Client: The target is a PilZ domain-containing protein, or possibly one domain of it, with this sequence: MIEKRAAQRHRVFKGGTITFESSGISCTVRNMSAGGAAIDLDTPVTLPQSFTLSIARDDFVRNCRTVWRSDKRVGLAFVQ

The starting nanobody is: QVQLVESGGGLVQVGGSLRLSCVVSGSTFRGSFIGWYRQAPGKRREMVADIFSADLTDYAGSVKGRFTISRDNAKKTSYLQMNNVKPEDTGVYYCRLDNGGDYWGQGTQVTVSS

Predicted structure:
């Protein structure tokens, strides 16, 4: 039996923006996979349950939800 | 209308090579994850490989070192180069596009014979 495998996260260093309501907040994407990412926020902002991550240089835009948070680092899941 | 069309499947001998192609139309290809999944009879569909860029690829452990995924954004195409194939590589191979939407192709059969 072949086990089901989740996508592995890969270490990256990409500038990104999270967007919710009328706000845009800079972040650094630290790792990334098809299913999610970990980002660092420069400011201690409270995120809503749903928001958008964009990485302009890659033409990447995804709706996201927070999975976990530790200090400035936030784990995200990409959603439909 | 989004379409993913796989091709290149067929019969291949153990230890041989085969190259699969997936052509995407009707949707954004850049800034996407594109991947290959496979399903053997009676088993769940499993990830084989996916790619965002040449420097951001992922492989199932069972195919690492033998399979190579690549993409050509100008042609909206992903390739899966399968080398040193084994009997357990037999199955239907599906292309998946994740660009914020989630789209699948119809699959192409790969059969590894001794």
């Amino acid at each position: 039996m072949i086990e089901k495998r989740a996508a592995q996260r890969h270490r990256v260093f990409k500038g990104g923006t999270i967007t919710f309501e009328s706000s845009g907040i800079s972040c650094t994407v630290r790792n990334m996979s098809a299913g999610g990412a970990a980002i660092d926020l420069d400011t201690p902002v409270t995120l809503p349950q749903s928001f958008t991550l964009s990485i302009a240089r890659d033409d990447f835009v995804r709706n996201c939800r927070t999975v976990w948070r530790s200090d400035k680092r936030v784990g995200l899941a990409f959603v439909q | 209308q989004v379409q993913l069309v796989e091709s290149g499947g067929g019969l291949v001998q153990v230890g041989g090579s085969l190259r699969l192609s997936c052509v995407v139309s009707g949707s954004t290809f850049r800034g996407s994850f594109i991947g290959w999944y496979r399903q053997a009879p009676g088993k769940r569909r499993e990830m084989v490989a996916d790619i965002f860029s040449a420097d951001l690829t992922d492989y199932a452990g069972s195919v690492k070192g033998r399979f190579t995924i690549s993409r050509d954004n100008a042609k909206k195409t992903s390739y899966l180069q399968m080398n040193n194939v084994k009997p357990e590589d037999t199955g239907v191979y599906y292309c998946r596009l994740d660009n914020g939407g989630d789209y699948w192709g119809q699959g192409t059969q790969v059969t590894v014979s001794s």

Consultant: All the structures and binding effects here come from computation, and none from measurement.

Client: Numbering sequentially along each chain, what does F52L + D58S do in the nanobody's CDR2?

Consultant: The starting design has no reliable placement on the target, so neither old residue has contacts to describe. With both changes, the modelled interface improves, and this becomes the working design. Leu52 rests against the target's Met32, Asp58 and Phe60, and Ser58 against its His10. A smaller hydrophobe may fit better, or shedding a negative charge may help, but the two effects can't be separated.

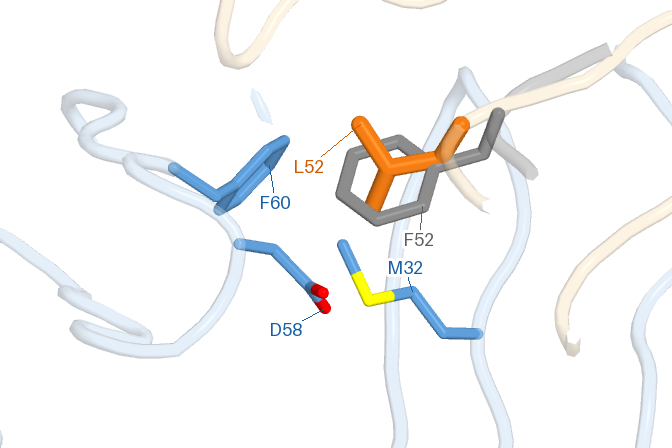
F52L beside the target's Met32, Asp58 and Phe60, with the old side chain gray, the new one orange and target residues blue. In every panel, a dashed line is a polar contact in that particular model; the discussion ignores those that don't recur across predictions.

Client: In CDR1, Phe33 lies against the target's Met32, Ser33, Ala34 and Phe60. What about F33L?

Consultant: That is predicted to be severely damaging, and the nanobody loses its defined position. Leucine is still hydrophobic, but probably can't cover this largely nonpolar patch as a broad, flat ring does.

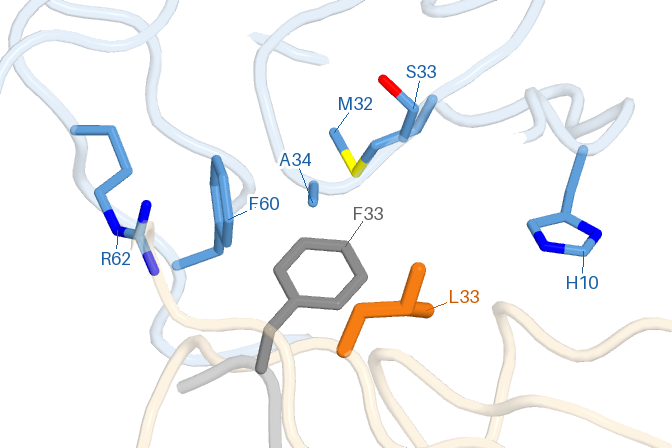
F33L with target residues including Met32, Ser33, Ala34 and Phe60.

Client: Gly101 in CDR3 only grazes the target's Gln80. How does G101A fare?

Consultant: It is predicted to be tolerated, with no real gain, so the working design keeps glycine. Ala101 makes no lasting contact, which suggests that this position contributes little.

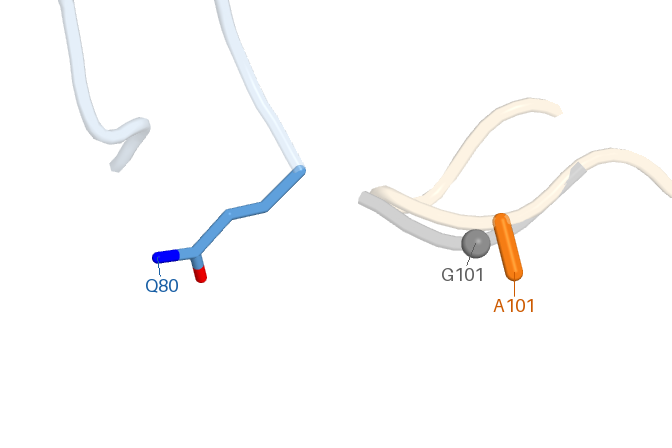
G101A near the target's Gln80.

Client: And D50E + D98S? Asp50 in CDR2 brushes the target's Ala34, while Asp98 in CDR3 has a salt bridge and a backbone hydrogen bond with the target's Arg62.

Consultant: The modelled interface deteriorates, leaving no dependable binding pose. Serine can't supply the charge that pairs with Arg62, which is a plausible cause, though the longer glutamate at position 50 could also be responsible.

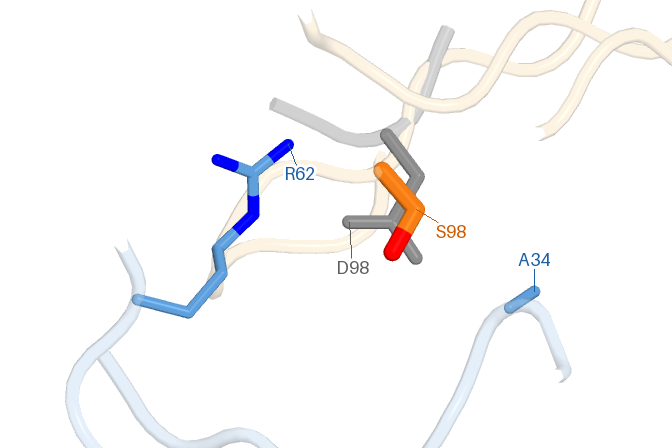
D98S with the target's Ala34 and Arg62.

Client: Arg30 in CDR1 leans on the target's Asp59 and forms a salt bridge with it. What happens with R30K?

Consultant: The modelled interface holds about steady, and arginine stays. Lys30 lies along the target's Asp58 and Asp59 without the salt bridge. A long, positive side chain near these acids may be enough, whatever the exact pairing.

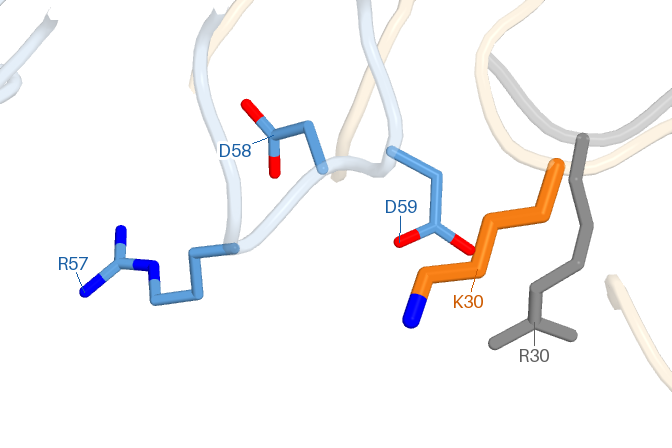
R30K alongside the target's Arg57, Asp58 and Asp59.

Client: What of L52F + Y59E in CDR2? Leu52 touches the target's Met32, Asp58 and Phe60, and Tyr59 just reaches its Gln8.

Consultant: The pair is predicted to be damaging, with no clear placement remaining. The starting design also has Phe52 and also lacks one, which hints that leucine fits better there. The new charge at position 59 could be at fault too.

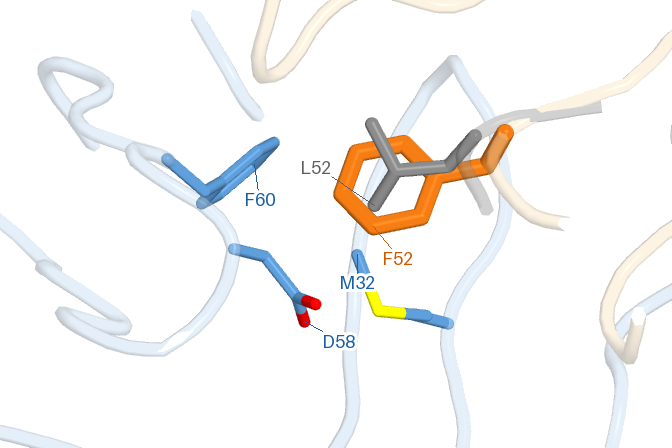
L52F beside the target's Met32, Asp58 and Phe60.

Client: How about F33M, at the nanobody ring that covers the target's Met32, Ser33, Ala34 and Phe60?

Consultant: The modelled interface deteriorates and the pose becomes uncertain, although the setback is smaller than with leucine. Methionine's flexibility may let it adapt somewhat, but it apparently can't replace a rigid aromatic face.

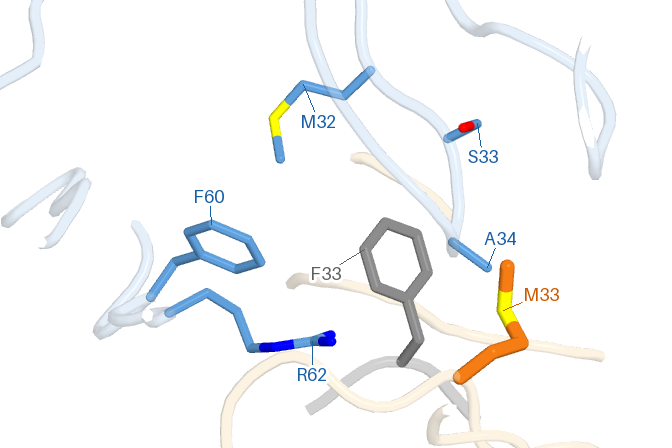
F33M with target residues including Met32, Ala34 and Phe60.

Client: Consider G31H + G100W. Gly31 in CDR1 skims the target's Asp58, Asp59 and Phe60, and Gly100 in CDR3 skims its Arg62 and Gln80.

Consultant: Together they are predicted to be highly damaging, and no trustworthy pose emerges. Glycine lets a loop approach closely and bend in ways other residues resist. Either bulky ring might crowd the target or distort its own loop.

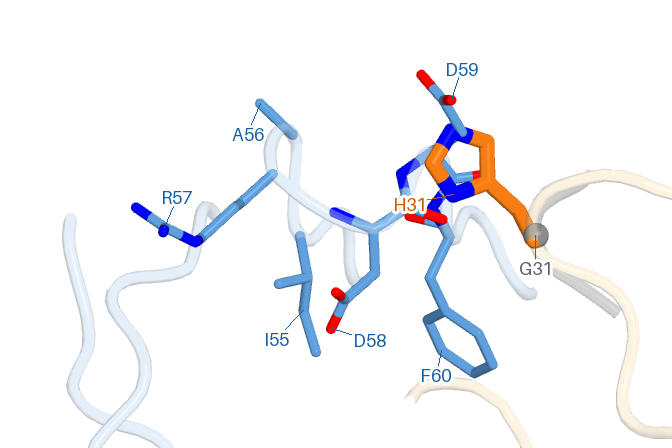
G31H, with the variant laid onto the earlier design's pose, near target residues including Asp58, Asp59 and Phe60.

Client: Leu56 in CDR2 sits against the target's Val12 and Met32. What does L56W do?

Consultant: Here the modelled interface deteriorates, and the nanobody no longer settles in one place. Tryptophan offers more nonpolar surface, but it may be too large for the space leucine occupies.

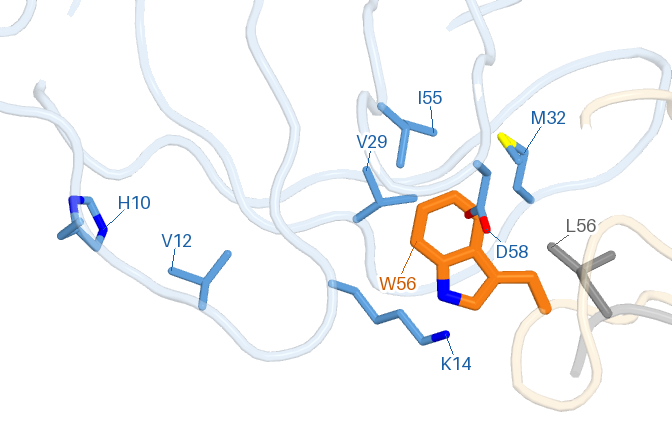
L56W among target residues including His10, Val12, Lys14 and Met32.

Client: Its neighbour Asp55 forms a salt bridge with the target's Lys14. And D55N?

Consultant: The change is predicted to be damaging, leaving the placement unresolved. Asparagine has nearly the same shape without the charge, so attraction to Lys14 probably matters in this design.

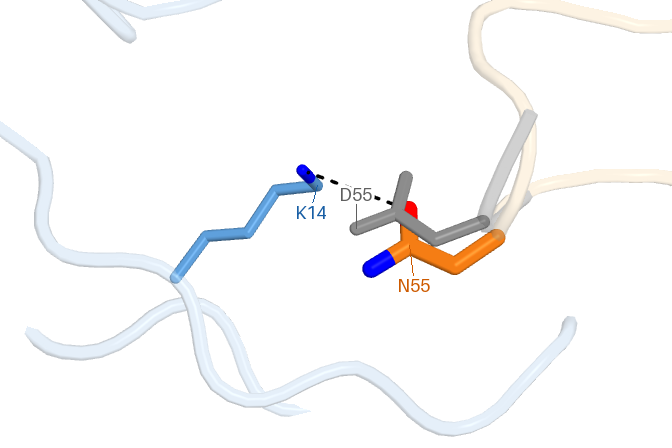
D55N near the target's Lys14.

Client: Ile34 in CDR1 has no lasting contact with the target. What comes of I34V?

Consultant: It is predicted to be advantageous, and Val34 joins the working design. Valine makes no lasting contact either, so contacts don't explain the gain. A smaller side chain might subtly reposition the loop bearing the nanobody's Phe33, but that is conjecture.

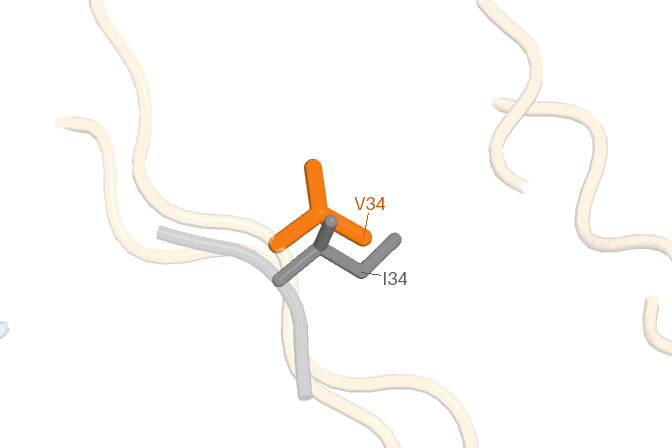
I34V, with no target residue close enough to be drawn.

Client: What about F33Y, where the nanobody meets the target's Met32, Ser33, Ala34 and Phe60?

Consultant: The modelled interface deteriorates sharply, with no credible pose left. Tyrosine keeps the ring, but its hydroxyl may lack room or a hydrogen-bonding partner. Taken with leucine and methionine, this suggests that the patch wants both phenylalanine's shape and its nonpolar character.

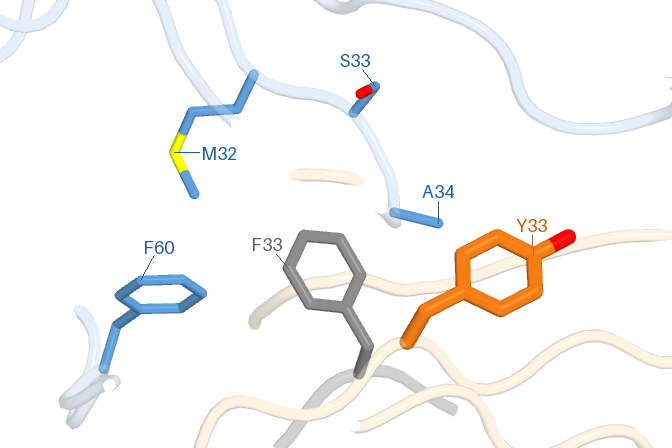
F33Y beside the target's Met32, Ser33, Ala34 and Phe60.

Client: Ser53 in CDR2 makes only glancing contact with the target's Lys14 and Asp58. How does S53L turn out?

Consultant: The modelled interface improves greatly, and the working design takes on Leu53. It nestles among the target's Lys14, Met32, Asp58 and Phe60, probably filling nonpolar space that serine leaves open. Even lysine and aspartate offer carbon stems to lean on.

Other contacts adjust too. The nanobody's Leu52 leaves the target's Met32 and Asp58 and gains its Ser33. The nanobody's Phe33 trades that serine for the target's Phe78, and its Arg30 gains a hydrogen bond to the backbone of the target's Arg57.

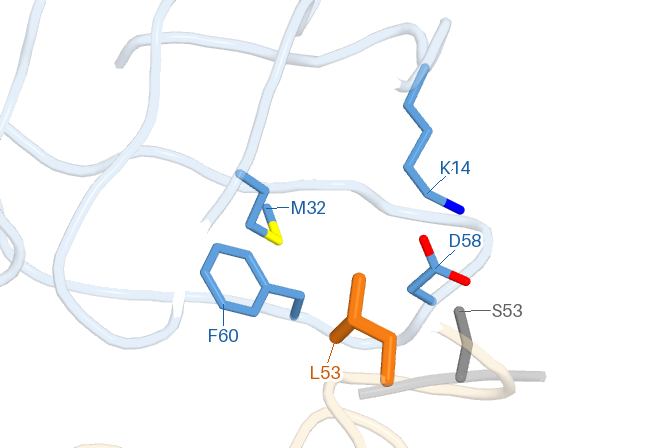
S53L among the target's Lys14, Met32, Asp58 and Phe60.

Client: And F33L + L56P? Phe33 now contacts the target's Met32, Ala34, Phe60 and Phe78, while Leu56 contacts its His10 and Val12.

Consultant: That combination is predicted to be very damaging. The pose shifts, Leu33 keeps only the target's Ala34, and Pro56 has no steady partner. The nanobody's Arg30 loses its bond to the target's Arg57, and its Ser58 loses packing with Gln8 and a hydrogen bond to His10. New contacts, from the nanobody's Leu52 to Met32 and its Ala54 to the target's Asp58, don't compensate. F33L alone does heavy harm in an earlier design, so proline's share is unclear.

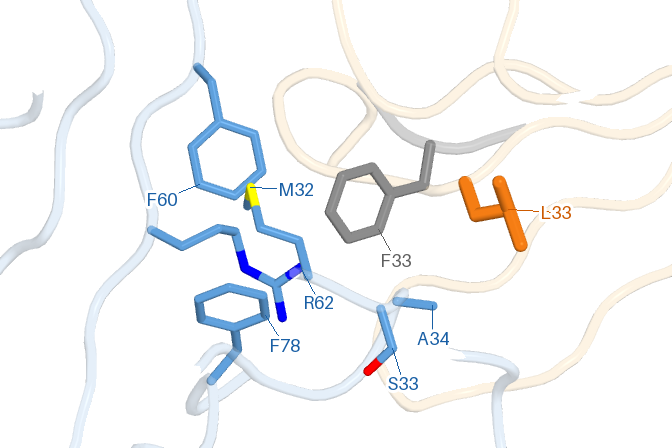
F33L with target residues including Met32, Ala34, Phe60 and Phe78.

Client: Ser32 in CDR1 lightly touches the target's Arg62. What is the effect of S32K?

Consultant: The modelled interface deteriorates badly. Lys32 presses against Arg62, and the nanobody's Asp98 loses its backbone hydrogen bond to that arginine. A long, positive side chain probably crowds and repels Arg62, so the added contact comes at a cost.

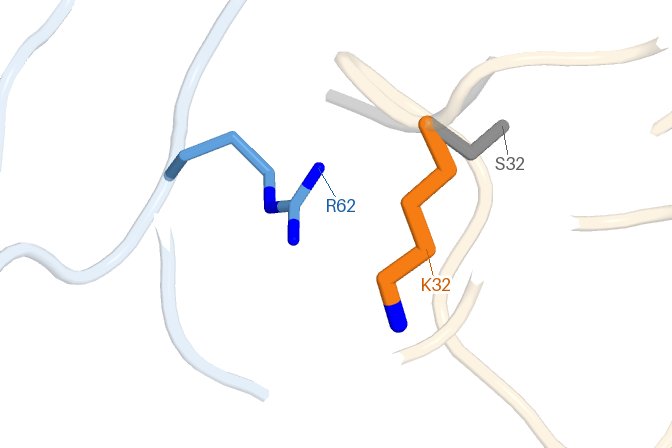
S32K near the target's Arg62, with the old binder laid onto the new pose.

Client: Take L53Q + D102G. Leu53 lies among the target's Lys14, Met32, Asp58 and Phe60, and Asp102 in CDR3 has no steady target contact.

Consultant: These changes are predicted to be strongly damaging, and the pose is no longer well defined. A polar amide probably suits this site poorly, consistent with leucine's advantage over serine. Glycine at position 102 might also loosen CDR3, so the blame remains uncertain.

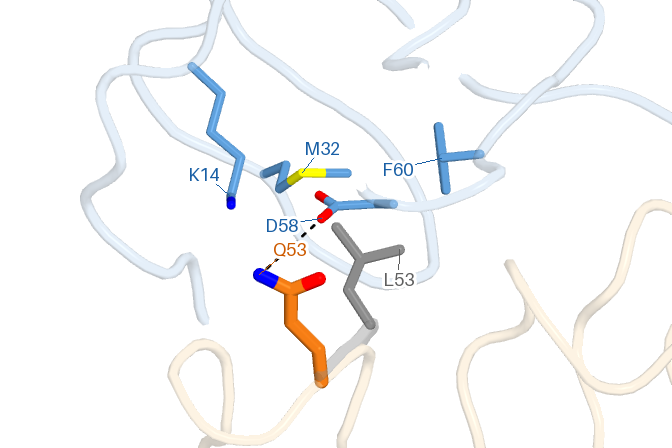
L53Q among the target's Lys14, Met32, Asp58 and Phe60.

Client: Leu52 in CDR2 now rests on the target's Ser33 and Ala34. What does L52P do?

Consultant: The modelled interface deteriorates steeply, and no convincing placement survives. Proline has less reach and constrains the backbone, so it may both remove packing and misplace the neighbouring Leu53.

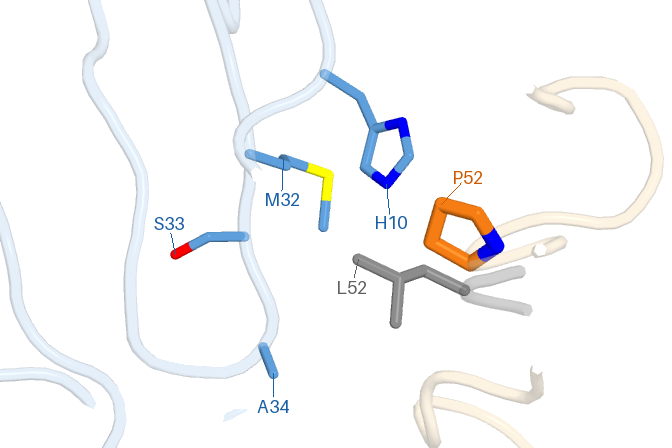
L52P near the target's His10, Met32, Ser33 and Ala34.

Client: What about G100R, at the CDR3 glycine that grazes the target's Arg62 and Gln80?

Consultant: It is predicted to be tolerated, without a clear benefit, so glycine stays. Arg100 reaches the target's Val61, while the nanobody's Arg30 stops packing against the target's Asp59. Gain and loss may cancel, and this position apparently has room for a long, flexible side chain.

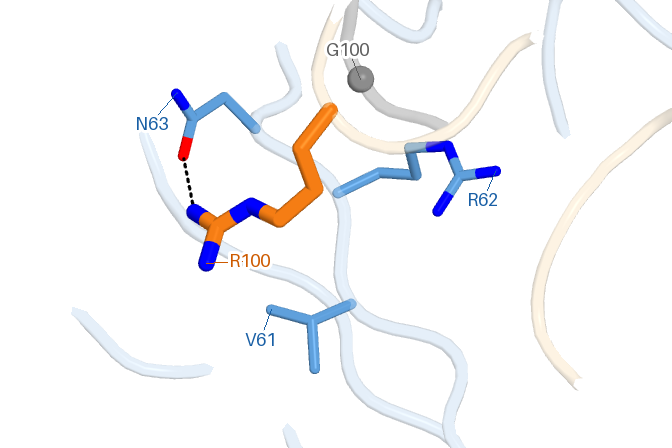
G100R near the target's Val61, Arg62 and Asn63.

Client: Which design comes out best overall?

Consultant: The one carrying I34V + F52L + S53L + D58S. Its predicted interface is confident and far better than that of the start. Its sequence is: QVQLVESGGGLVQVGGSLRLSCVVSGSTFRGSFVGWYRQAPGKRREMVADILLADLTSYAGSVKGRFTISRDNAKKTSYLQMNNVKPEDTGVYYCRLDNGGDYWGQGTQVTVSS

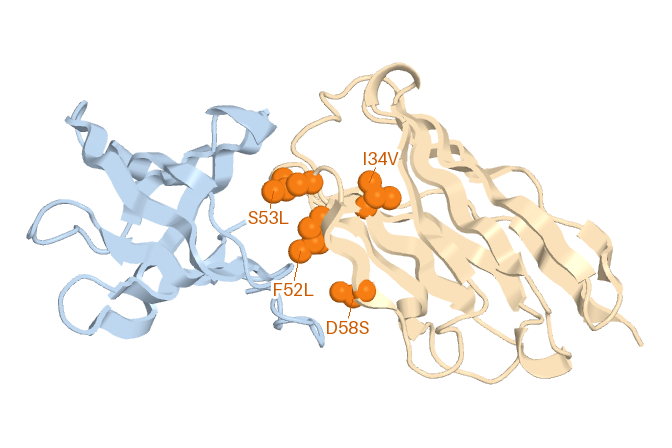
The whole final complex, with the target pale blue, the binder pale orange and the side chains that differ from the start as orange spheres.

Client: So what does this target want from a binder?

Consultant: The predictions favor a closely fitted hydrophobic centre around the target's Met32 and Phe60, served by phenylalanine at nanobody position 33 and leucine at 53. Flanking them, Leu52 covers the target's Ser33 and Ala34, and Leu56 its His10 and Val12. Valine is favored over isoleucine at nanobody position 34, for reasons the contacts don't reveal.

Around that centre, they favor complementary polar groups. The nanobody's Asp98 pairs with the target's Arg62, which also hydrogen-bonds with the backbone of Gly31. Ser58 hydrogen-bonds to the target's Gln8 and His10, and a long, positive residue at position 30 lies beside the target's Asp58 and Asp59. Aspartate is preferred to asparagine at position 55, although its salt bridge to Lys14 is not among the final contacts.

They disfavor leucine, methionine or tyrosine at nanobody position 33, proline at 52, tryptophan at 56 and lysine at 32. Polar side chains at 53 and bulk at 31 also look risky, though the evidence against glutamine and histidine there comes from paired changes. Positions 100 and 101 accept arginine and alanine respectively, with no predicted gain in binding.